# Reviewing a minibinder against a TIGR03435 family protein

A tryptophan sits on a helix within this site on the target, a soil-associated TIGR03435 family protein from Acidobacteriaceae. The site also includes strands bearing both hydrophobic side chains and arginines. All structures here are generated by a model, and the effects on binding are predicted from them rather than measured.

Target sequence: MRLTYSLLFSGLTMFAYPLSMCAQYTTPRLMALDGKPLEFDVVSVKPSNPGATGMRIGSPLMSGGFEITNMPPENIVQWAFGIFLSDQIAGLPNWAKQERFDVTAKVDDAELETYRNVTDPIRRAPMLQKILIDRFAMKFHYETKELPVYALVVSKGGSRMTEIEPAIGPNGMKDGGTREVRRGQIRSMGQPMKPLINQLTIELKRAVVDRTELTGFYNFTLRWTPDEGATPTNSALEENAAPSIFTALQEQLGLKLERTKAPVQVLVIDRLERPSAN

Starting binder, 69 residues: MKEVIKKASKLFDPPHVRMLKSLYGEFVEPNGIELIKADFAEDGKSAIILFEEGVSIDISTEEVFLDIN

Here is the predicted structure of the unmutated complex.
């Protein structure tokens, strides 16, 4: 089934992290000049215009700003916490899935350089969480639940991916490579396993846990037959040569998906209230 | 998209290119939404990157935004 735009945003975040563990615990916060965690100085939260049809997200980076237009709190929470599977958030009230808000925020001018020059955009996520806490009265906790997942393992006979030595980036750290994703295709050019794990979670709509123990950087191409929206209703004379994603992983990469249960962290919303006007 | 990012890297500061990559890699690429075209302004200070499904990313010397229309 092809995702709609609302599912596109609800399932994805700037973080691109695996869902088996919440990376928010380990992400270094941005620090203000006074040594406290950086926060937006001015925040406006308003209900969106009822006639609005598009969503917008981004940053006027030069002015230290952040903007969301026409987004439900469910999607804002998913983005702020790096959770793209809706099954991993519990306790959201129905209005948070339907009502849409515009958020505008700006750091104090003294903090512009810190805000703008972030090397990893994920470090701004705690600032968005603070808006949810202050303006939506959000309270939450984590629970670990045993849920159905796929475990990715190396097949009998070993991995078929080509390990490469990563380049050293401008900051002296190993370059995490690049990828190309198309409908029914993933190409890795020197990436570690995490991007593949994340993409498989998206394709399968179920958490994928990495049990391959593969710690290198890999070149590969994975091709499979996507489910809907990509299959032509053409003549019976044409055959689809690409396999299912399960078969493709095994035949092309030497990897296998196993159905199992595993601990999955779930964000539980204890309280969420409509924001008051500023 | 590789060539678009390469061109953007020549025109825009690294933080803006990192935000472009993040928005693309988190909201566009994983859903298999394909690039239609990229229009770079003649003054080199902005570009609009159009994708399928009514998705676009705007990048400039000032800001970076993703839109879904």
């Amino acid at each position: 089934m092809r995702l709609t735009y609302s599912l596109l945003f609800s399932g994805l975040t700037m973080f691109a992290y695996p869902l088996s563990m919440c990376a928010q615990y380990t992400t270094p916060r941005l620090m203000a000049l006074d040594g406290k965690p950086l926060e937006f100085d001015v925040v406006s939260v308003k209900p969106s215009n009822p006639g609005a049809t598009g969503m917008r997200i981004g940053s006027p980076l030069m002015s230290g700003g952040f903007e969301i237009t026409n987004m439900p709190p469910e999607n804002i929470v998913q983005w702020a916490f790096g959770i793209f599977l809706s099954d991993q958030i519990a306790g959201l009230p129905n209005w948070a899935k339907q009502e849409r808000f515009d958020v505008t925020a700006k750091v104090d001018d003294a903090e512009l350089e810190t805000y703008r020059n972030v090397t990893d955009p994920i470090r701004r996520a705690p600032m968005l969480q603070k808006i949810l806490i202050d303006r939506f009265a959000m309270k939450f906790h984590y629970e670990t639940k045993e849920l159905p997942v796929y475990a990715l393992v190396v097949s009998k006979g070993g991995s078929r991916m080509t390990e490469i030595e990563p380049a050293i980036g401008p900051n002296g750290m190993k370059d995490g490579g690049t990828r190309e994703v198309r409908r029914g295709q993933i190409r890795s050019m020197g990436q570690p396993m995490k991007p593949l794990i994340n993409q498989l979670t998206i394709e399968l709509k179920r958490a994928v846990v990495d049990r391959t123990e593969l710690t290198g950087f890999y070149n590969f191409t994975l091709r499979w037959t996507p489910d809907e929206g990509a299959t032509p209703t053409n003549s019976a004379l044409e055959e689809n040569a690409a396999p299912s994603i399960f078969t493709a992983l095994q035949e092309q990469l030497g990897l296998k998906l196993e159905r199992t249960k595993a601990p999955v962290q779930v964000l539980v919303i204890d309280r969420l209230e409509r924001p008051s006007a500023n | 998209m590789k060539e678009v990012i390469k061109k953007a890297s020549k025109l825009f500061d690294p933080p803006h290119v990192r935000m472009l990559k993040s928005l693309y890699g988190e909201f566009v690429e994983p859903n298999g939404i394909e690039l239609i075209k990229a229009d770079f302004a003649e003054d080199g200070k902005s570009a609009i990157i159009l994708f399928e499904e009514g998705v676009s990313i705007d990048i400039s010397t000032e800001e970076v935004f993703l839109d879904i229309n």

The binder's second helix lies against target L61, M62 and W79, while its fourth strand and the preceding loop pair with the target backbone from M55 to M62. Each mutant is made from the incumbent, the best design so far, and compared with it.

## F27H

Binder F27, in the second helix, rests against target F9 and W79. With histidine there, predicted affinity falls sharply. The mutant cannot be placed reliably, so its contacts are unknown, but a smaller, more polar ring probably suits this hydrophobic patch poorly.

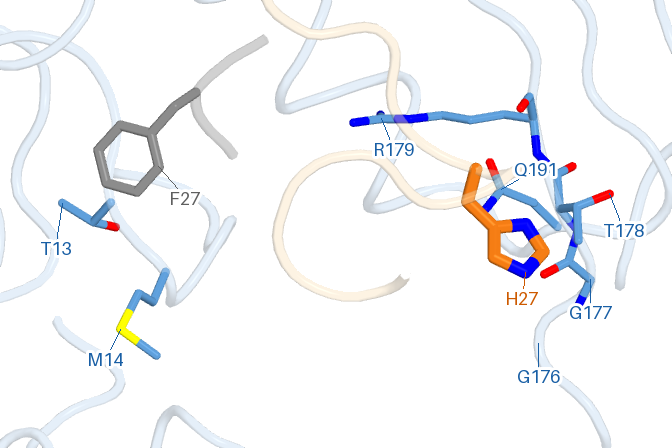
F27H laid onto the incumbent's pose near target T13, M14 and R179, with the old side chain gray, the new one orange and target residues blue. Dashes in these pictures mark polar contacts in a single prediction; the text follows the consensus of the predictions, so the two can differ.

## H16L + E34D

Binder H16, in the second helix, touches target L61 and M62, while loop residue E34 only grazes target R182 and R183. Predicted affinity rises, and this mutant becomes the incumbent. L16 keeps the same partners, and D34 forms a salt bridge with R182. Leucine plausibly matches its nonpolar neighbors better than histidine does, though this comparison alone cannot divide the credit.

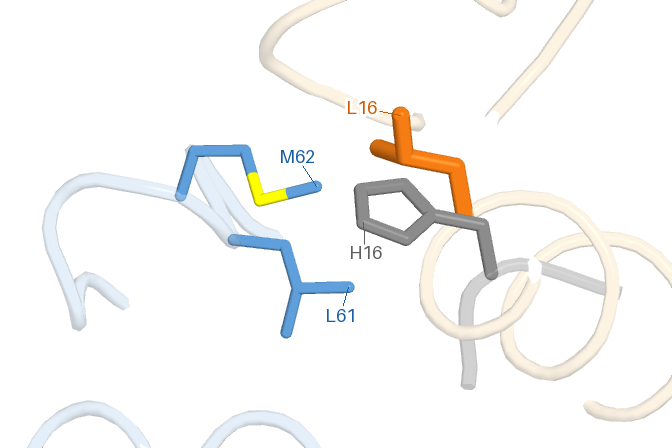
H16L beside target L61 and M62.

## E62A + D67L

The backbone of binder loop residue E62 hydrogen-bonds with target L61 and M62, and D67, in the fourth strand, forms a salt bridge with target R56. The result is a large predicted loss, and the incumbent stays. No dependable binding arrangement emerges. Leucine cannot pair with arginine's charge, which may contribute, but the loop change could matter too.

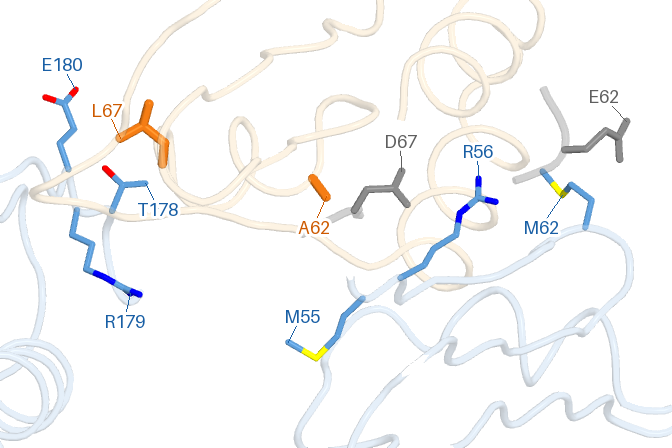
E62A + D67L on the incumbent's pose, with target M55, R56 and M62 among the neighbors.

## D34E

This change restores glutamate in the binder loop, where D34 pairs with target R182. It brings a predicted gain and is carried forward. E34 now hydrogen-bonds to the backbone of target R183, and binder D58 gains a salt bridge with target R56. The longer side chain may offer better reach. The reversal also points to H16L as the source of the earlier gain.

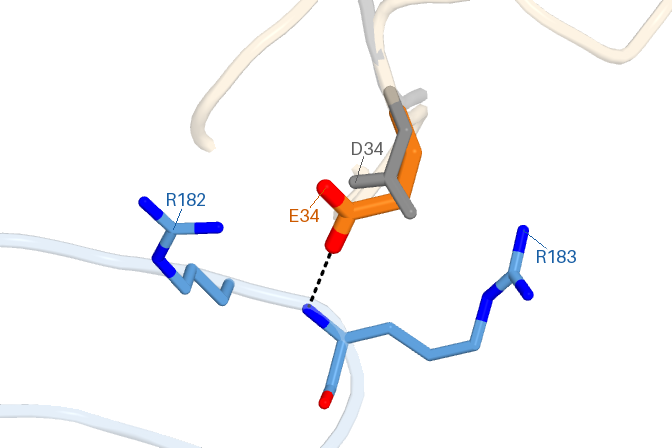
D34E with target R182 and R183.

## F27V

In the new incumbent, binder F27 lies against target L8 and W79. Valine causes a steep fall in predicted affinity and is dropped. V27 holds no consistent contact, the binder shifts, and its E26 and E29 lose target P121 and V181, respectively. Hydrophobicity alone seems insufficient: valine is probably too short, and its branching is less suited to a helix.

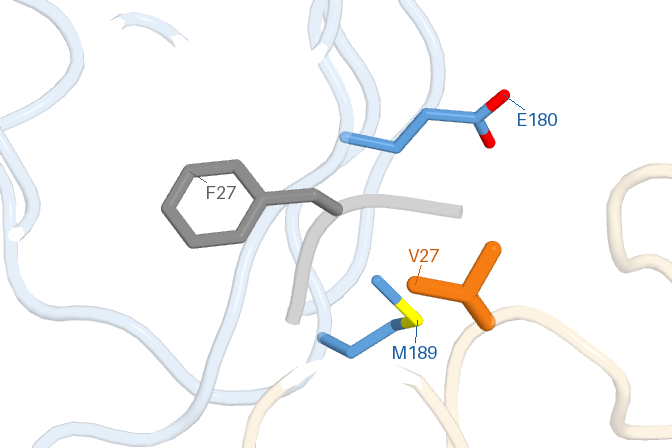
F27V near target E180 and M189, with the old binder laid onto the new pose.

## E34F + I68Y

Binder E34 bonds to the backbone of target R183, while I68, in the fourth strand, has both packing and backbone pairing with target M55. Together the aromatic replacements give a large predicted loss, and neither is kept. Y68 preserves the M55 contacts, but F34 moves onto target E180 and V181. The binder shifts, and its L16 loses target M62. Removing the loop's hydrogen bond may be responsible, although tyrosine's bulk cannot be excluded.

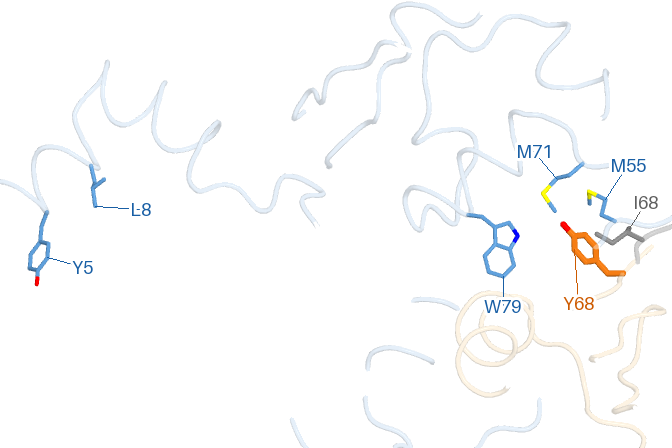
I68Y among target Y5, L8, M55, M71 and W79.

## G25F

Binder G25, in the second helix, has no regular partner on the target. Predicted affinity is about the same with phenylalanine, so glycine stays. F25 merely brushes target R179. In a shifted pose, binder M19 gains target G58 and S59, while binder R18 loses its hydrogen bond to target N117. These differences may offset each other.

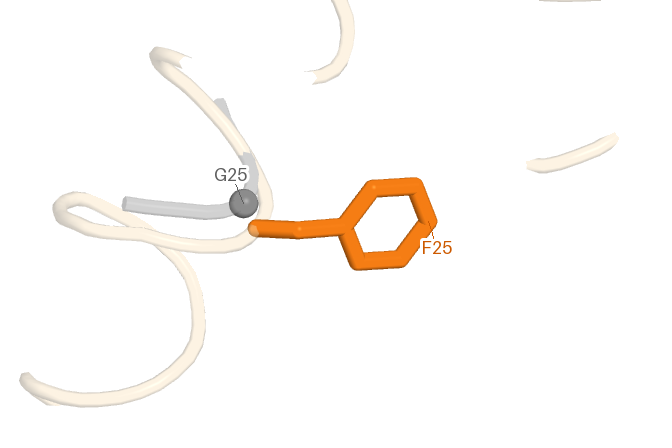
G25F, with no target residue close enough to be drawn.

## E53Q + E62I

Both changes remove a charge from a binder loop: E53 touches target L3, and E62 rests on target M62 while making backbone bonds to it and L61. Predicted affinity falls far below the incumbent's, and the pair is discarded. The mutant's placement is too uncertain to read contacts from. A β-branched isoleucine might distort the approach to the fourth strand, but its effect is not isolated.

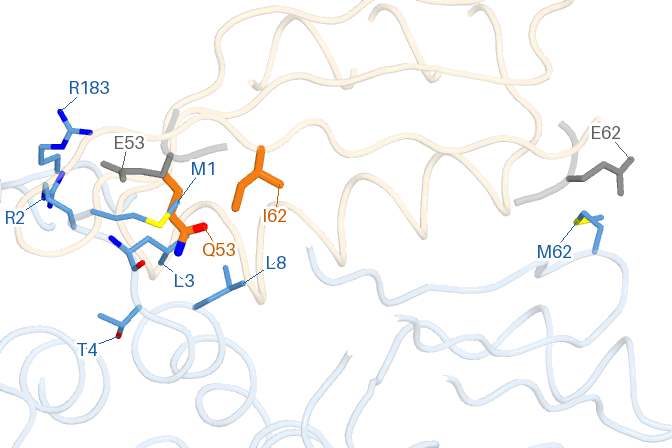
E53Q + E62I overlaid on the incumbent's pose, near target L3, M62 and R183.

## P14E + L16P

Early in the binder's second helix, P14 makes no lasting target contact, whereas L16 meets target L61 and M62. A large predicted loss rules this mutant out. E14 finds no partner and P16 retains only L61. The pose moves, separating binder E34 and E52 from target R183. Proline at 16 offers less hydrophobic surface and may disturb the helix, though P14E could share the blame.

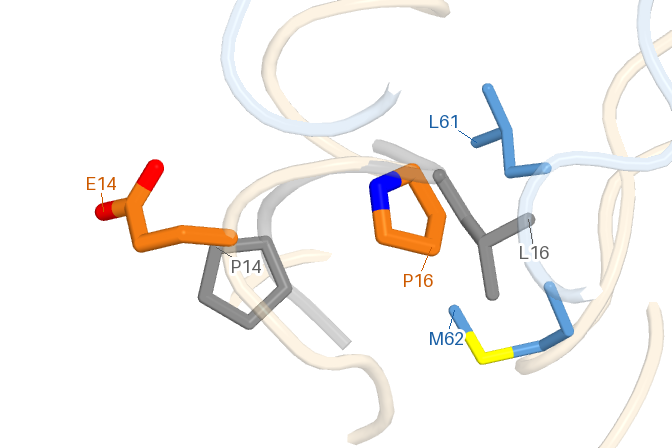
P14E + L16P with target L61 and M62.

## F27E

Glutamate replaces the binder ring that contacts target L8 and W79. Predicted affinity falls heavily, and F27 is retained. The mutant has no well-defined position on the target. Burying a charge here is probably costly, and the histidine, valine and glutamate results together suggest a need for both size and nonpolar character.

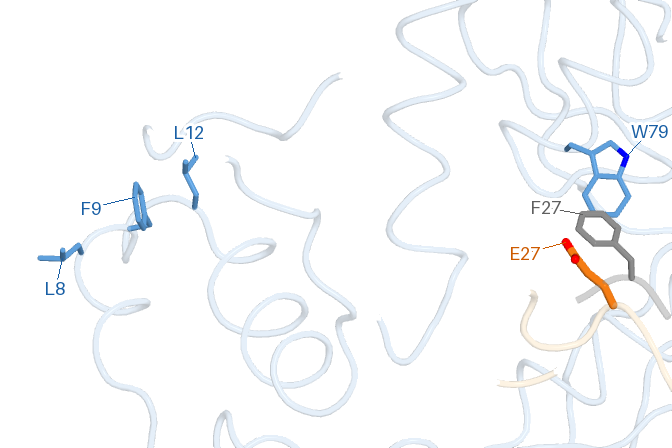
F27E with target L8, F9, L12 and W79.

## T61L

Binder T61, in the loop before the fourth strand, makes only glancing contact with target M62. Leucine produces a large predicted loss and is not adopted. No reliable complex results, and the faint original contact does not explain why. Threonine may help shape the binder's own loop.

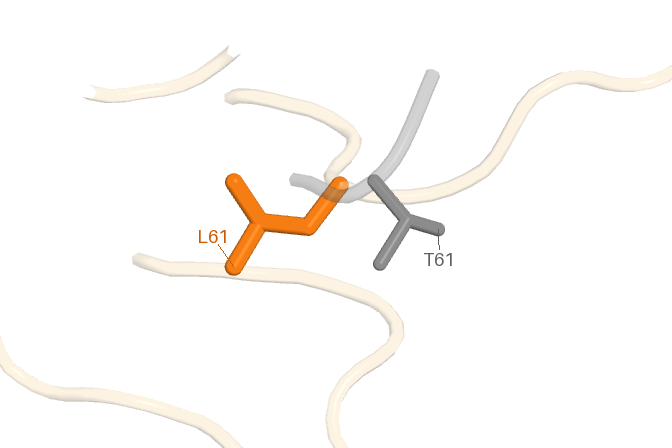
T61L on the incumbent's pose, with no target residue near enough to show.

## I33N + D67Y

Binder loop residue I33 leans on target L3, and strand residue D67 pairs its charge with target R56. Predicted affinity falls, leaving the incumbent in place. N33 has no stable contact, and Y67 lies against R56 without a salt bridge. Binder E29, E34 and E52 also lose polar links to target V181 and R183. Lost hydrophobic packing, lost charge pairing or both could be the cause.

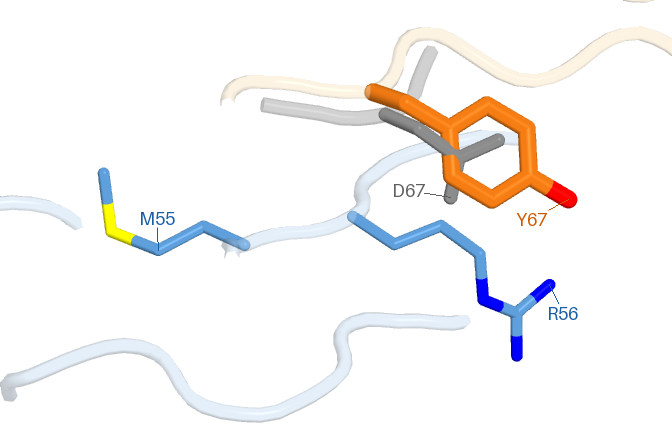
D67Y beside target M55 and R56.

## F65E + L66Y

In the binder's fourth strand, F65 spreads across target R56, G58, S59, P60 and E67, while L66 meets target I57 through packing and backbone pairing. The predicted loss is large, so both original residues stay. The mutant's binding mode is unresolved. Glutamate may be repelled by target E67, and tyrosine may crowd the strand pairing, but the effects cannot be separated.

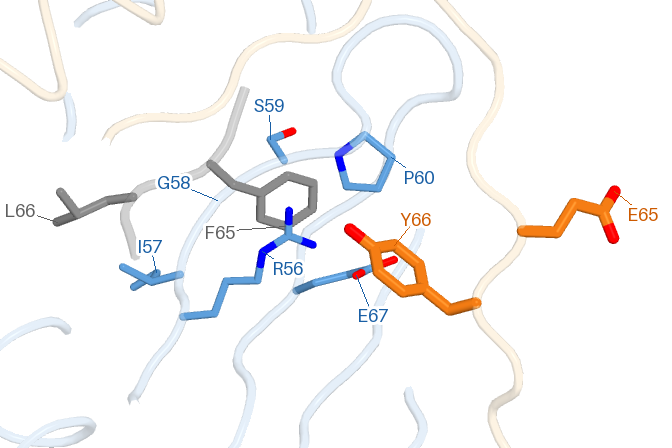
F65E + L66Y laid onto the incumbent's pose along target R56 to P60 and E67.

## E34F + L66F

Phenylalanine replaces both binder E34, which bonds to target R183, and binder L66, the partner of target I57. Predicted affinity falls steeply, and the incumbent holds. There is no trustworthy pose to inspect. Each position has appeared in another unfavorable pair, so either the missing hydrogen bond or an oversized ring on the strand could be at fault.

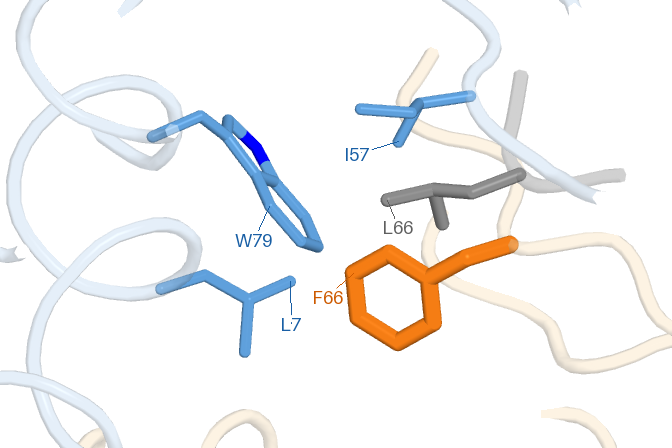
L66F with target L7, I57 and W79.

## P15A

Binder P15, near the start of the second helix, sits against target R116. Alanine leaves predicted affinity essentially level and is not carried forward. A15 lightly touches target L61, M62 and R116. Binder D13 gains contact with M62, while binder R18 loses its bond to target N117. The proline ring appears dispensable.

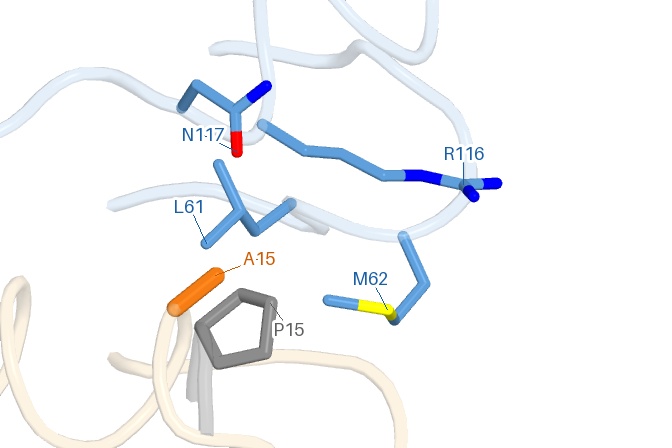
P15A among target L61, M62, R116 and N117.

## M19L + E26D

In the second helix, binder M19 contacts target L61 and binder E26 contacts target P121. There is no clear predicted gain or loss, and the incumbent remains. L19 just reaches target S59, and D26 skims target W79, F84 and P121. Binder S22 picks up P121, perhaps compensating, and binder R18 again loses target N117. Both positions seem to tolerate these conservative changes, at least together.

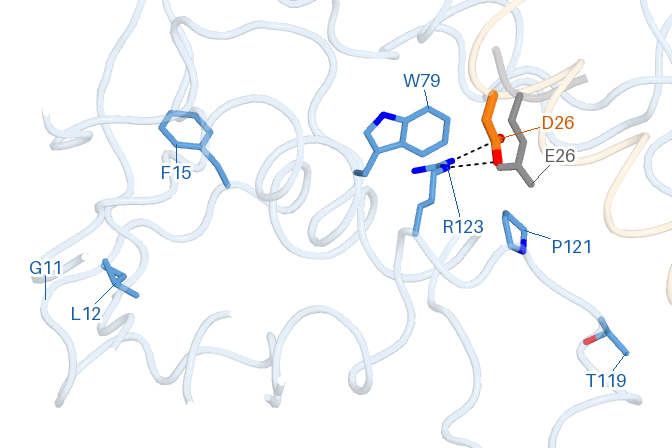
E26D with target residues including F15, W79 and P121.

## The resulting design and what the target favors

The best design is the incumbent established by D34E. It differs from the start only by H16L, and its predicted affinity is far higher, with a confidently modelled interface.

Final sequence: MKEVIKKASKLFDPPLVRMLKSLYGEFVEPNGIELIKADFAEDGKSAIILFEEGVSIDISTEEVFLDIN

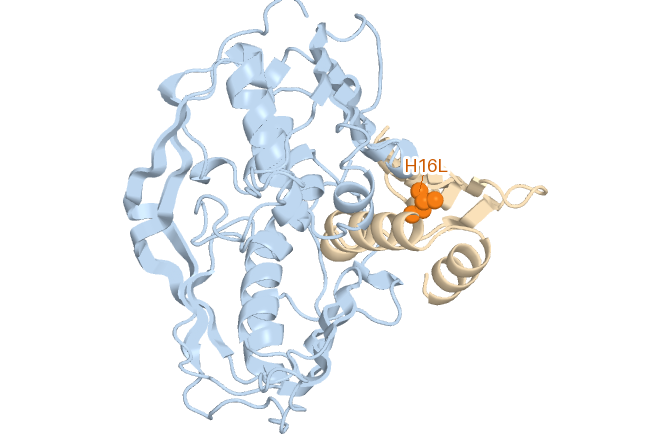
The final complex, with the target pale blue, the binder pale orange and the H16L side chain as orange spheres.

On the binder's second helix, the predictions favor leucine at 16 against target L61 and M62, and phenylalanine at 27 against target L8 and W79. Smaller, polar or charged replacements at 27 are best avoided. Binder positions 15, 19, 25 and 26 tolerate the changes tried, and the bond from binder R18 to target N117 appears expendable.

In the binder's loops, they favor glutamate over aspartate at 34, reaching the backbone of target R183, and threonine over leucine at 61, despite its minimal contact.

They also favor keeping binder residues 62 to 68 paired with the target backbone, with an aromatic F65 over target G58 to P60, an aliphatic L66 against target I57 and an acidic D67 facing target R56. These preferences are less certain because they come from combined changes. The same caution applies to avoiding proline at binder position 16, aromatic rings at 34 or 66, and nonpolar replacements for E62.